A minibinder against a RES domain-containing protein from Selenomonas

The starting design is a 73-residue minibinder that lays its second strand along a strand of the target, a Selenomonas RES domain-containing protein. Two helices, a loop and a short final helix extend across the neighbouring surface. All structures and binding outcomes here are computational predictions, not laboratory measurements.

Target: MQFYRFECIGSAGYANIRDSMHGILYSSMNHHGDAFARAVDEAVGNAVRFAADVDHPYVSVRLRIMMYSIAATVTAKTKAFNAFTYQRDLKHLTADPIVREMDWRAYVRQKNGTSGIWYMLIGTEYICMDALGQSVTLLARREYTEPIEEKFSIMALAPRFMVKQDGVIFSL

Starting design: MEKKEKPKRTILELETLPDGSPVRIVKEEPTPRDFKMFELAARALQGDEDALKEFLRMTEPDTGMEDFLRDLQ

Backbone model:
């Protein structure tokens, strides 16, 4: 097992460590490494976007490289964030008969500025956010025998998003 | 009451890049807790939902911000 912690301030700081982190991910994963690396990028982007300190948004990424699995935990101080809003929105989407059958890429193309959560869902097996959004954990296999299907429905993706509050894990 | 053993840490890199941006990369040694988390993650990815929930409960926000900012002084 290899454990790493990456720490930076804001998007500029992340740009300076991103290639080092991605290099570790690519050496630790097979062809899925690009999708997981993208998921981590999007989680860091959200951490900066919702940071309580807009001038010095501290972000950490903790990588846990285990024998069969990889996890990334992205930590930041957030402001006025509610992870249950995302879970509620995903639940509403799964109830819409037109949207629930829609390919995720078609769905993302119809939305302005909301593609990050979809890249996180596609690049991972599971996502768990703290209710206040101060951390997000991304869990994936290190190796996949098949490519990730380009065509995912919201029904396949929505159950992978979970919220943690007071030690309780909430799933759809 | 006396606190429990702290995890041993190995700092691989601590740097300020040429543009002045503060960054840090730390390689950490696994703790007994981390070995349990490894086993839970393996079962979770095989479809064990209870293992998944326990793994996720064991993940915690990183608390290193104050140390990071202090070390930049």

The binder's strand pairs with target Phe3, Arg5 and Glu7, its first two helices cover a largely nonpolar surface including target Met66, Leu139 and Met162, and its last helix lies against target Tyr58. Each design edits the parent, the best binder so far.

1. D34S+K53R leaves the modelled interaction about the same, and the parent stays. In the binder's first helix, Ser34 touches target Phe3 as the aspartate did. In the second, Arg53 still packs against target Ile169 and adds hydrogen bonds to its backbone and to target Ser171, without evident benefit.

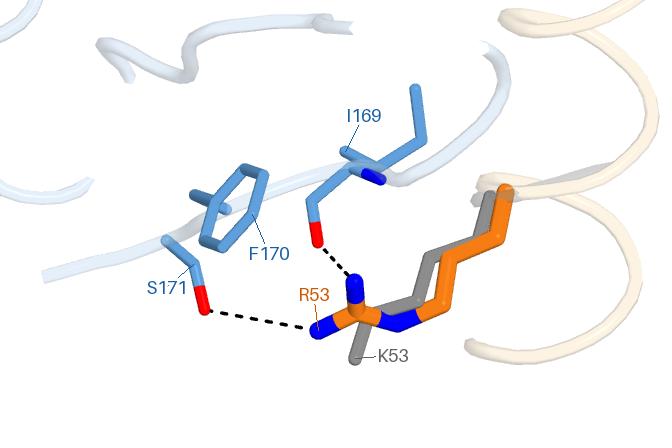
K53R beside target Ile169, Phe170 and Ser171, with the old side chain gray, the new one orange and target residues blue. Throughout, dashed lines are the polar contacts of just the one model drawn; the description keeps to bonds found in a majority of the models.

2. With L17F+M65K the modelled interaction gets stronger, and this design becomes the parent. Binder Phe17, in the first strand, keeps leucine's contact with target Asn16. In the last helix, Lys65 still rests on target Tyr58 but trades packing against target Lys77 for a salt bridge to target Asp53. That charge pair may help, though neither edit is tested alone.

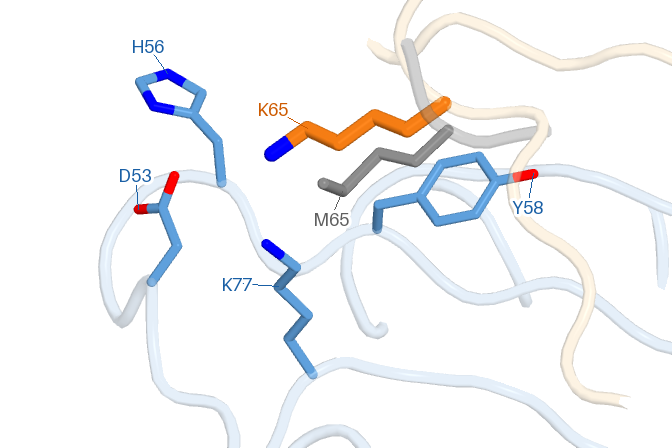
M65K with target Asp53, His56, Tyr58 and Lys77.

3. F38Q+T59D makes no appreciable difference to the modelled interaction, so the parent is kept. Binder Gln38, in the first helix, still packs against target Met1 and Met66 and now hydrogen-bonds to the target's Met67 backbone. In the binder's loop, Asp59 retains hydrogen bonds to target Thr137 and Lys164 and adds a salt bridge to target Arg64. Polar gains may offset packing lost elsewhere.

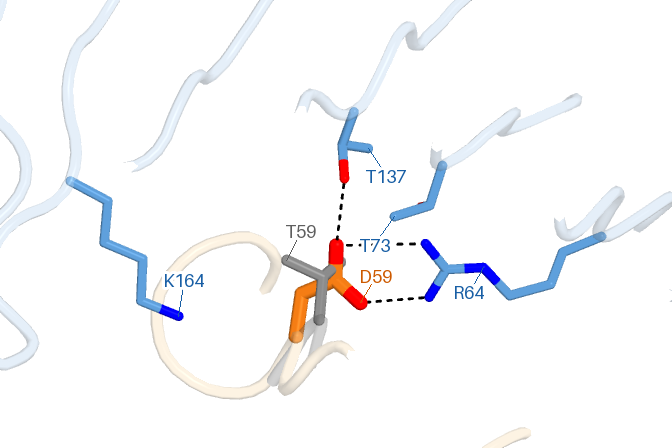
T59D with target Arg64, Thr73, Thr137 and Lys164.

4. F55A+F68L weakens the modelled interaction greatly and is discarded. Binder Phe55, in the second helix, packed against target Ala71 and Leu139, where alanine makes no steady contact. Binder Phe68 spanned target Glu7, Cys8, Ile9 and Tyr58, whereas leucine reaches only Tyr58. Removing both rings probably leaves too much surface uncovered.

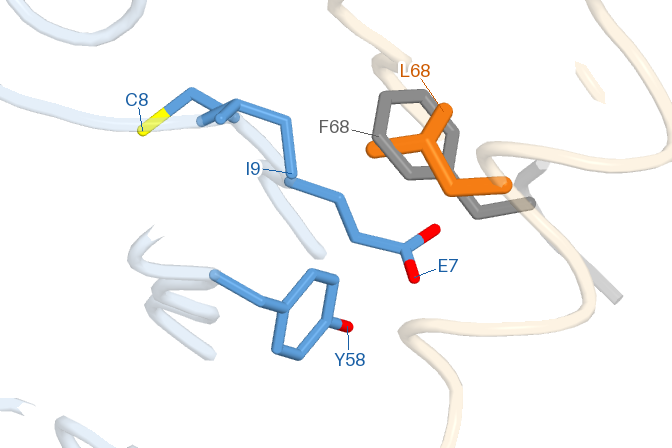
F68L with target Glu7, Cys8, Ile9 and Tyr58.

5. After V23T+E28K the modelled interaction is weaker, and the parent stands. In the pairing strand, binder Thr23 keeps valine's contacts with target Gly13 and Ile17. Binder Lys28 preserves the backbone pairing with target Phe3, but puts a positive charge where glutamate formed salt bridges to target Arg5 and Arg62. Repulsion is the likeliest cost.

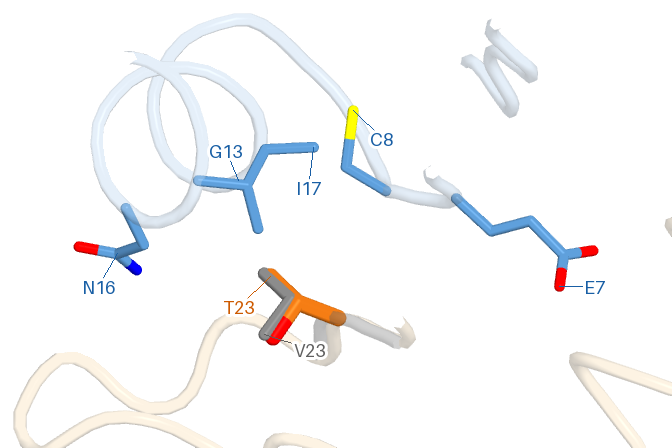
V23T with target Glu7, Cys8, Gly13, Asn16 and Ile17.

6. R9S+V23N+D34V+G64D gives a weaker modelled interaction and is dropped. Binder Ser9 removes a positive charge near target Arg5, but Asp64 in the loop places a negative one near target Glu7. Binder Asn23 loses contact with target Gly13, and Val34 gives up a salt bridge to target Arg64. Any of these last three changes could contribute.

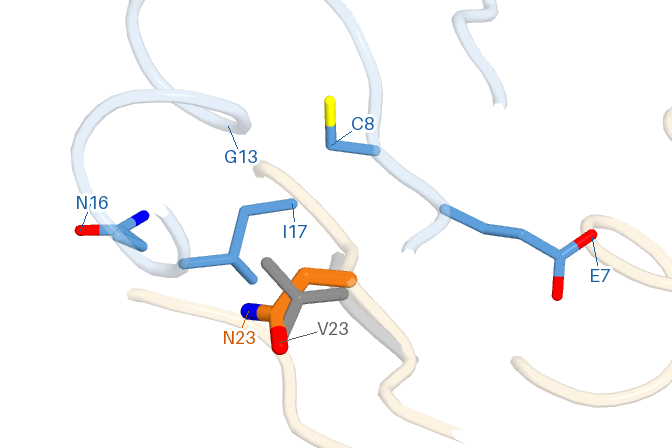
V23N with target Glu7, Cys8, Gly13, Asn16 and Ile17.

7. V26L+K36I strengthens the modelled interaction, and both edits are carried forward. Like valine, binder Leu26 pairs with the backbone of target Arg5 and packs against that residue. Binder position 36, in the first helix, has no steady target contact before or after. Leucine may fit the arginine's aliphatic stem better, but the contacts do not settle the cause.

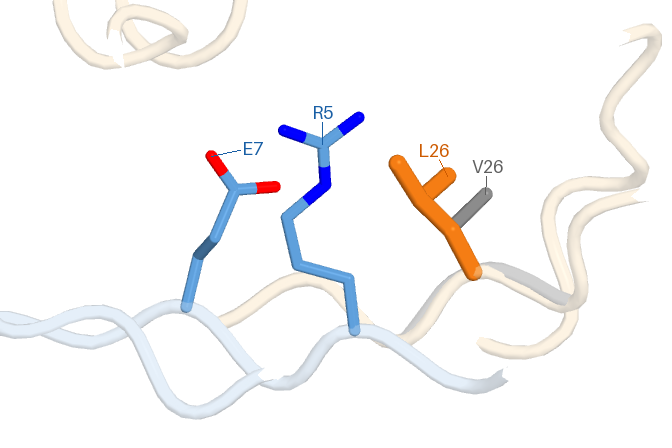
V26L with target Arg5 and Glu7.

8. The modelled interaction gets weaker with D62K+G64K, and the parent is retained. In the binder's loop, Asp62 formed a salt bridge to target Arg5 and hydrogen bonds to target Ser60 and Thr75. Lysine keeps none of them, plausibly because its charge is unwelcome beside the arginine. Binder Lys64 only grazes target Tyr58.

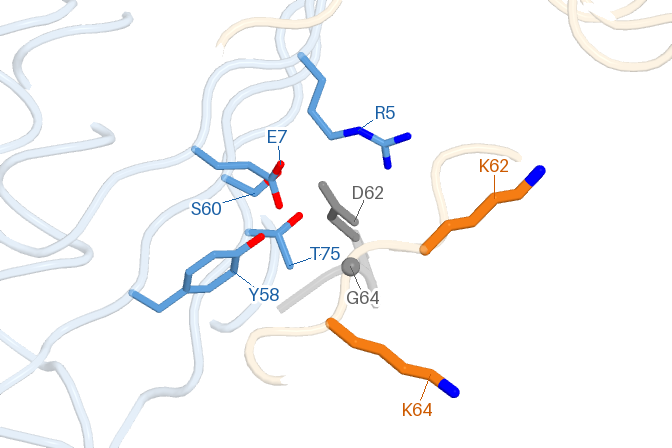
D62K+G64K with target Arg5, Glu7, Tyr58, Ser60 and Thr75.

9. P22A+F38D+T59D+T63D yields a stronger modelled interaction and becomes the parent. Binder Ala22 has the amide hydrogen that proline lacks, and extends the backbone pairing to target Ile9. Binder Asp38 stays against target Met1 and Met66 and hydrogen-bonds to the Met67 backbone. In the loop, Asp59 forms a salt bridge to target Arg64, while Asp63, at a previously unengaged position, forms one to target Lys77 and packs against target Tyr58. Design 3 included T59D without a gain, so that edit alone may not suffice.

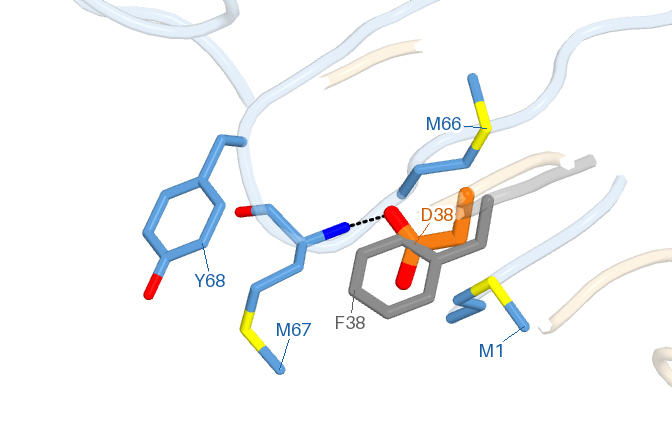
F38D with target Met1, Met66, Met67 and Tyr68.

10. A22P+L26V restores two starting residues, and the modelled interaction weakens, so the parent stays. Binder Pro22 touches target Ile9 but loses the backbone hydrogen bond. Binder Val26 still pairs with target Arg5 but no longer packs against it. At least one of Ala22 and Leu26 therefore appears to matter.

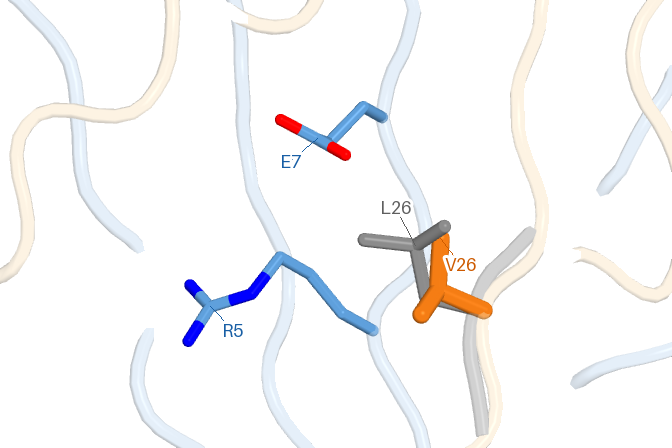
L26V with target Arg5 and Glu7.

11. Under A22M+F68Y the modelled interaction is weaker, and neither edit is kept. Binder Met22 loses the backbone bond to target Ile9 despite having an amide hydrogen, perhaps because its bulk disturbs the strand's end. Binder Tyr68 retains the ring's contacts with target Glu7, Ile9 and Tyr58 but loses Cys8.

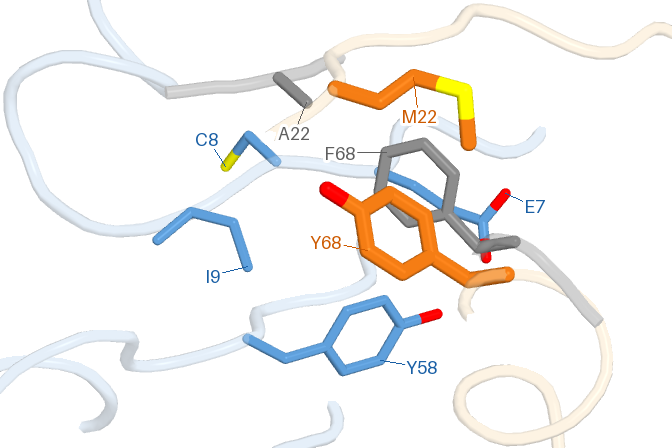
F68Y+A22M with target Glu7, Cys8, Ile9 and Tyr58.

12. L26P+D34Y makes the modelled interaction far weaker and is set aside. Binder Pro26 cannot donate a backbone hydrogen bond to target Arg5. The binder shifts, and its pairing with target Glu7 and Ile9 also disappears, suggesting that proline disrupts the shared sheet. Binder Tyr34 gains contact with target Met1 but forfeits a salt bridge to target Arg62.

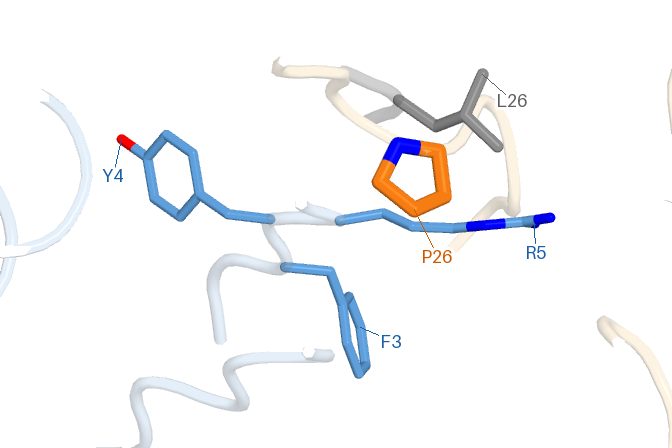
L26P with target Phe3, Tyr4 and Arg5, the old binder laid onto the new pose.

13. F17E+E28A+R57F+D63I weakens the modelled interaction, leaving the parent in place. Binder Ala28 loses the salt bridges to target Arg5 and Arg62, Ile63 loses the one to target Lys77, and Glu17 only brushes target Asn16. Binder Phe57, in the second helix, spreads across target Lys164, Gly167, Val168 and Ile169 but lacks the earlier backbone hydrogen bond to Lys164. The added packing apparently cannot repay the losses.

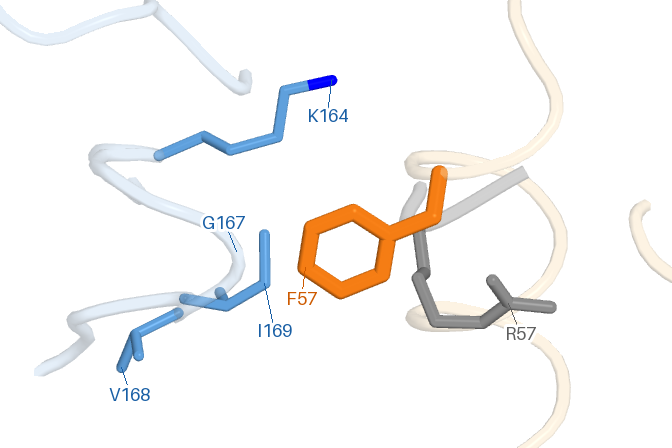
R57F with target Lys164, Gly167, Val168 and Ile169.

14. With S21Y+D38Y+D59V+P61T the modelled interaction is much weaker, and the design is discarded. The binder has no reliably predicted placement, so new contacts cannot be read. The edits enlarge the lightly engaged binder Ser21 and replace Asp38 and Asp59, along with Pro61, which packed against target Thr73 and Ser135. Their separate effects are unknown.

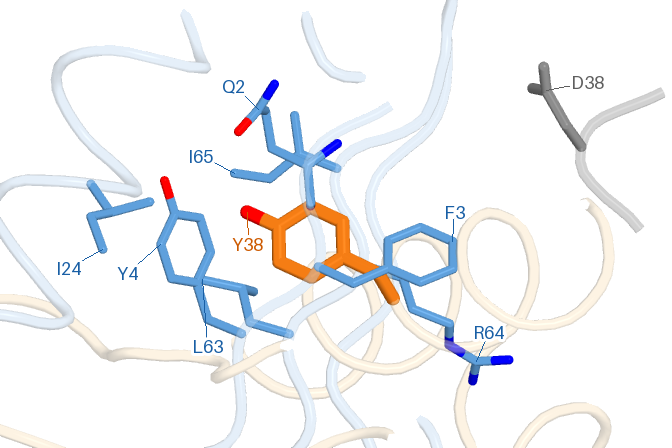
D38Y with target Gln2, Phe3, Tyr4, Ile24, Leu63, Arg64 and Ile65, the variant laid onto the earlier design's pose.

15. I25S+D63P sharply weakens the modelled interaction, and the parent remains. Binder Ile25 packed against target Phe6 and Ile17, whereas the small, polar serine touches only target Tyr4. Binder Pro63 meets target Arg5 but abandons Tyr58 and the salt bridge to Lys77. Lost nonpolar packing and a lost charge pair may both contribute.

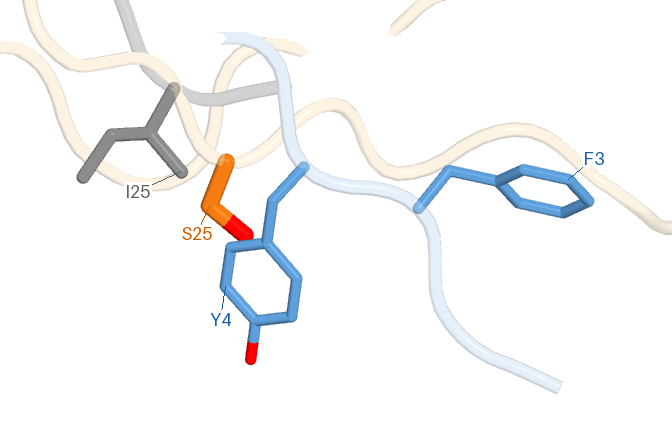
I25S with target Phe3 and Tyr4, the old binder laid onto the new pose.

The best binder is design 9, carrying L17F+P22A+V26L+K36I+F38D+T59D+T63D+M65K. Its modelled interaction is far stronger than the starting design's, and its interface is predicted with confidence.

Final design: MEKKEKPKRTILELETFPDGSAVRILKEEPTPRDFIMDELAARALQGDEDALKEFLRMDEPDDGKEDFLRDLQ

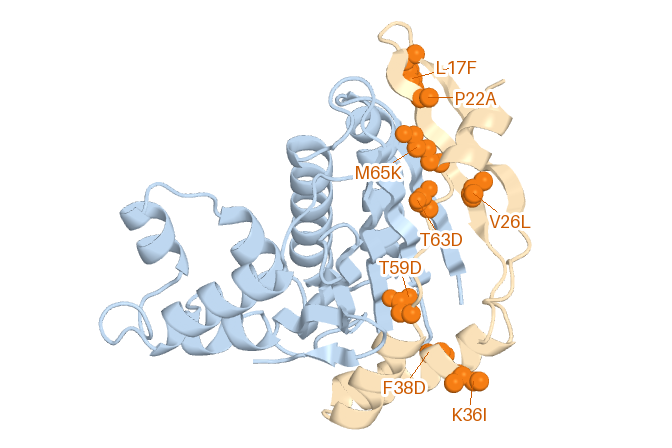
The final complex, with the target pale blue, the binder pale orange and side chains that differ from the start as orange spheres.

Although every design combines edits, the predictions favor a consistent pattern. The first element is an unbroken strand paired with the target from Phe3 to Ile9, with alanine at binder position 22 and nonpolar Val23, Ile25 and Leu26. The second is a set of acidic side chains: binder Glu28 and Asp62 facing target Arg5, Asp59 facing target Arg64, and Asp63 facing target Lys77. The third is aromatic packing, from binder Phe55 on target Leu139 and Phe68 between target Ile9 and Tyr58. Binder Leu45, Leu52 and Leu56 also pack against the target but are never varied, while position 38 tolerates a polar residue. The predictions disfavor proline within the pairing strand, lysine facing the target's arginines, and smaller replacements for the main nonpolar contacts.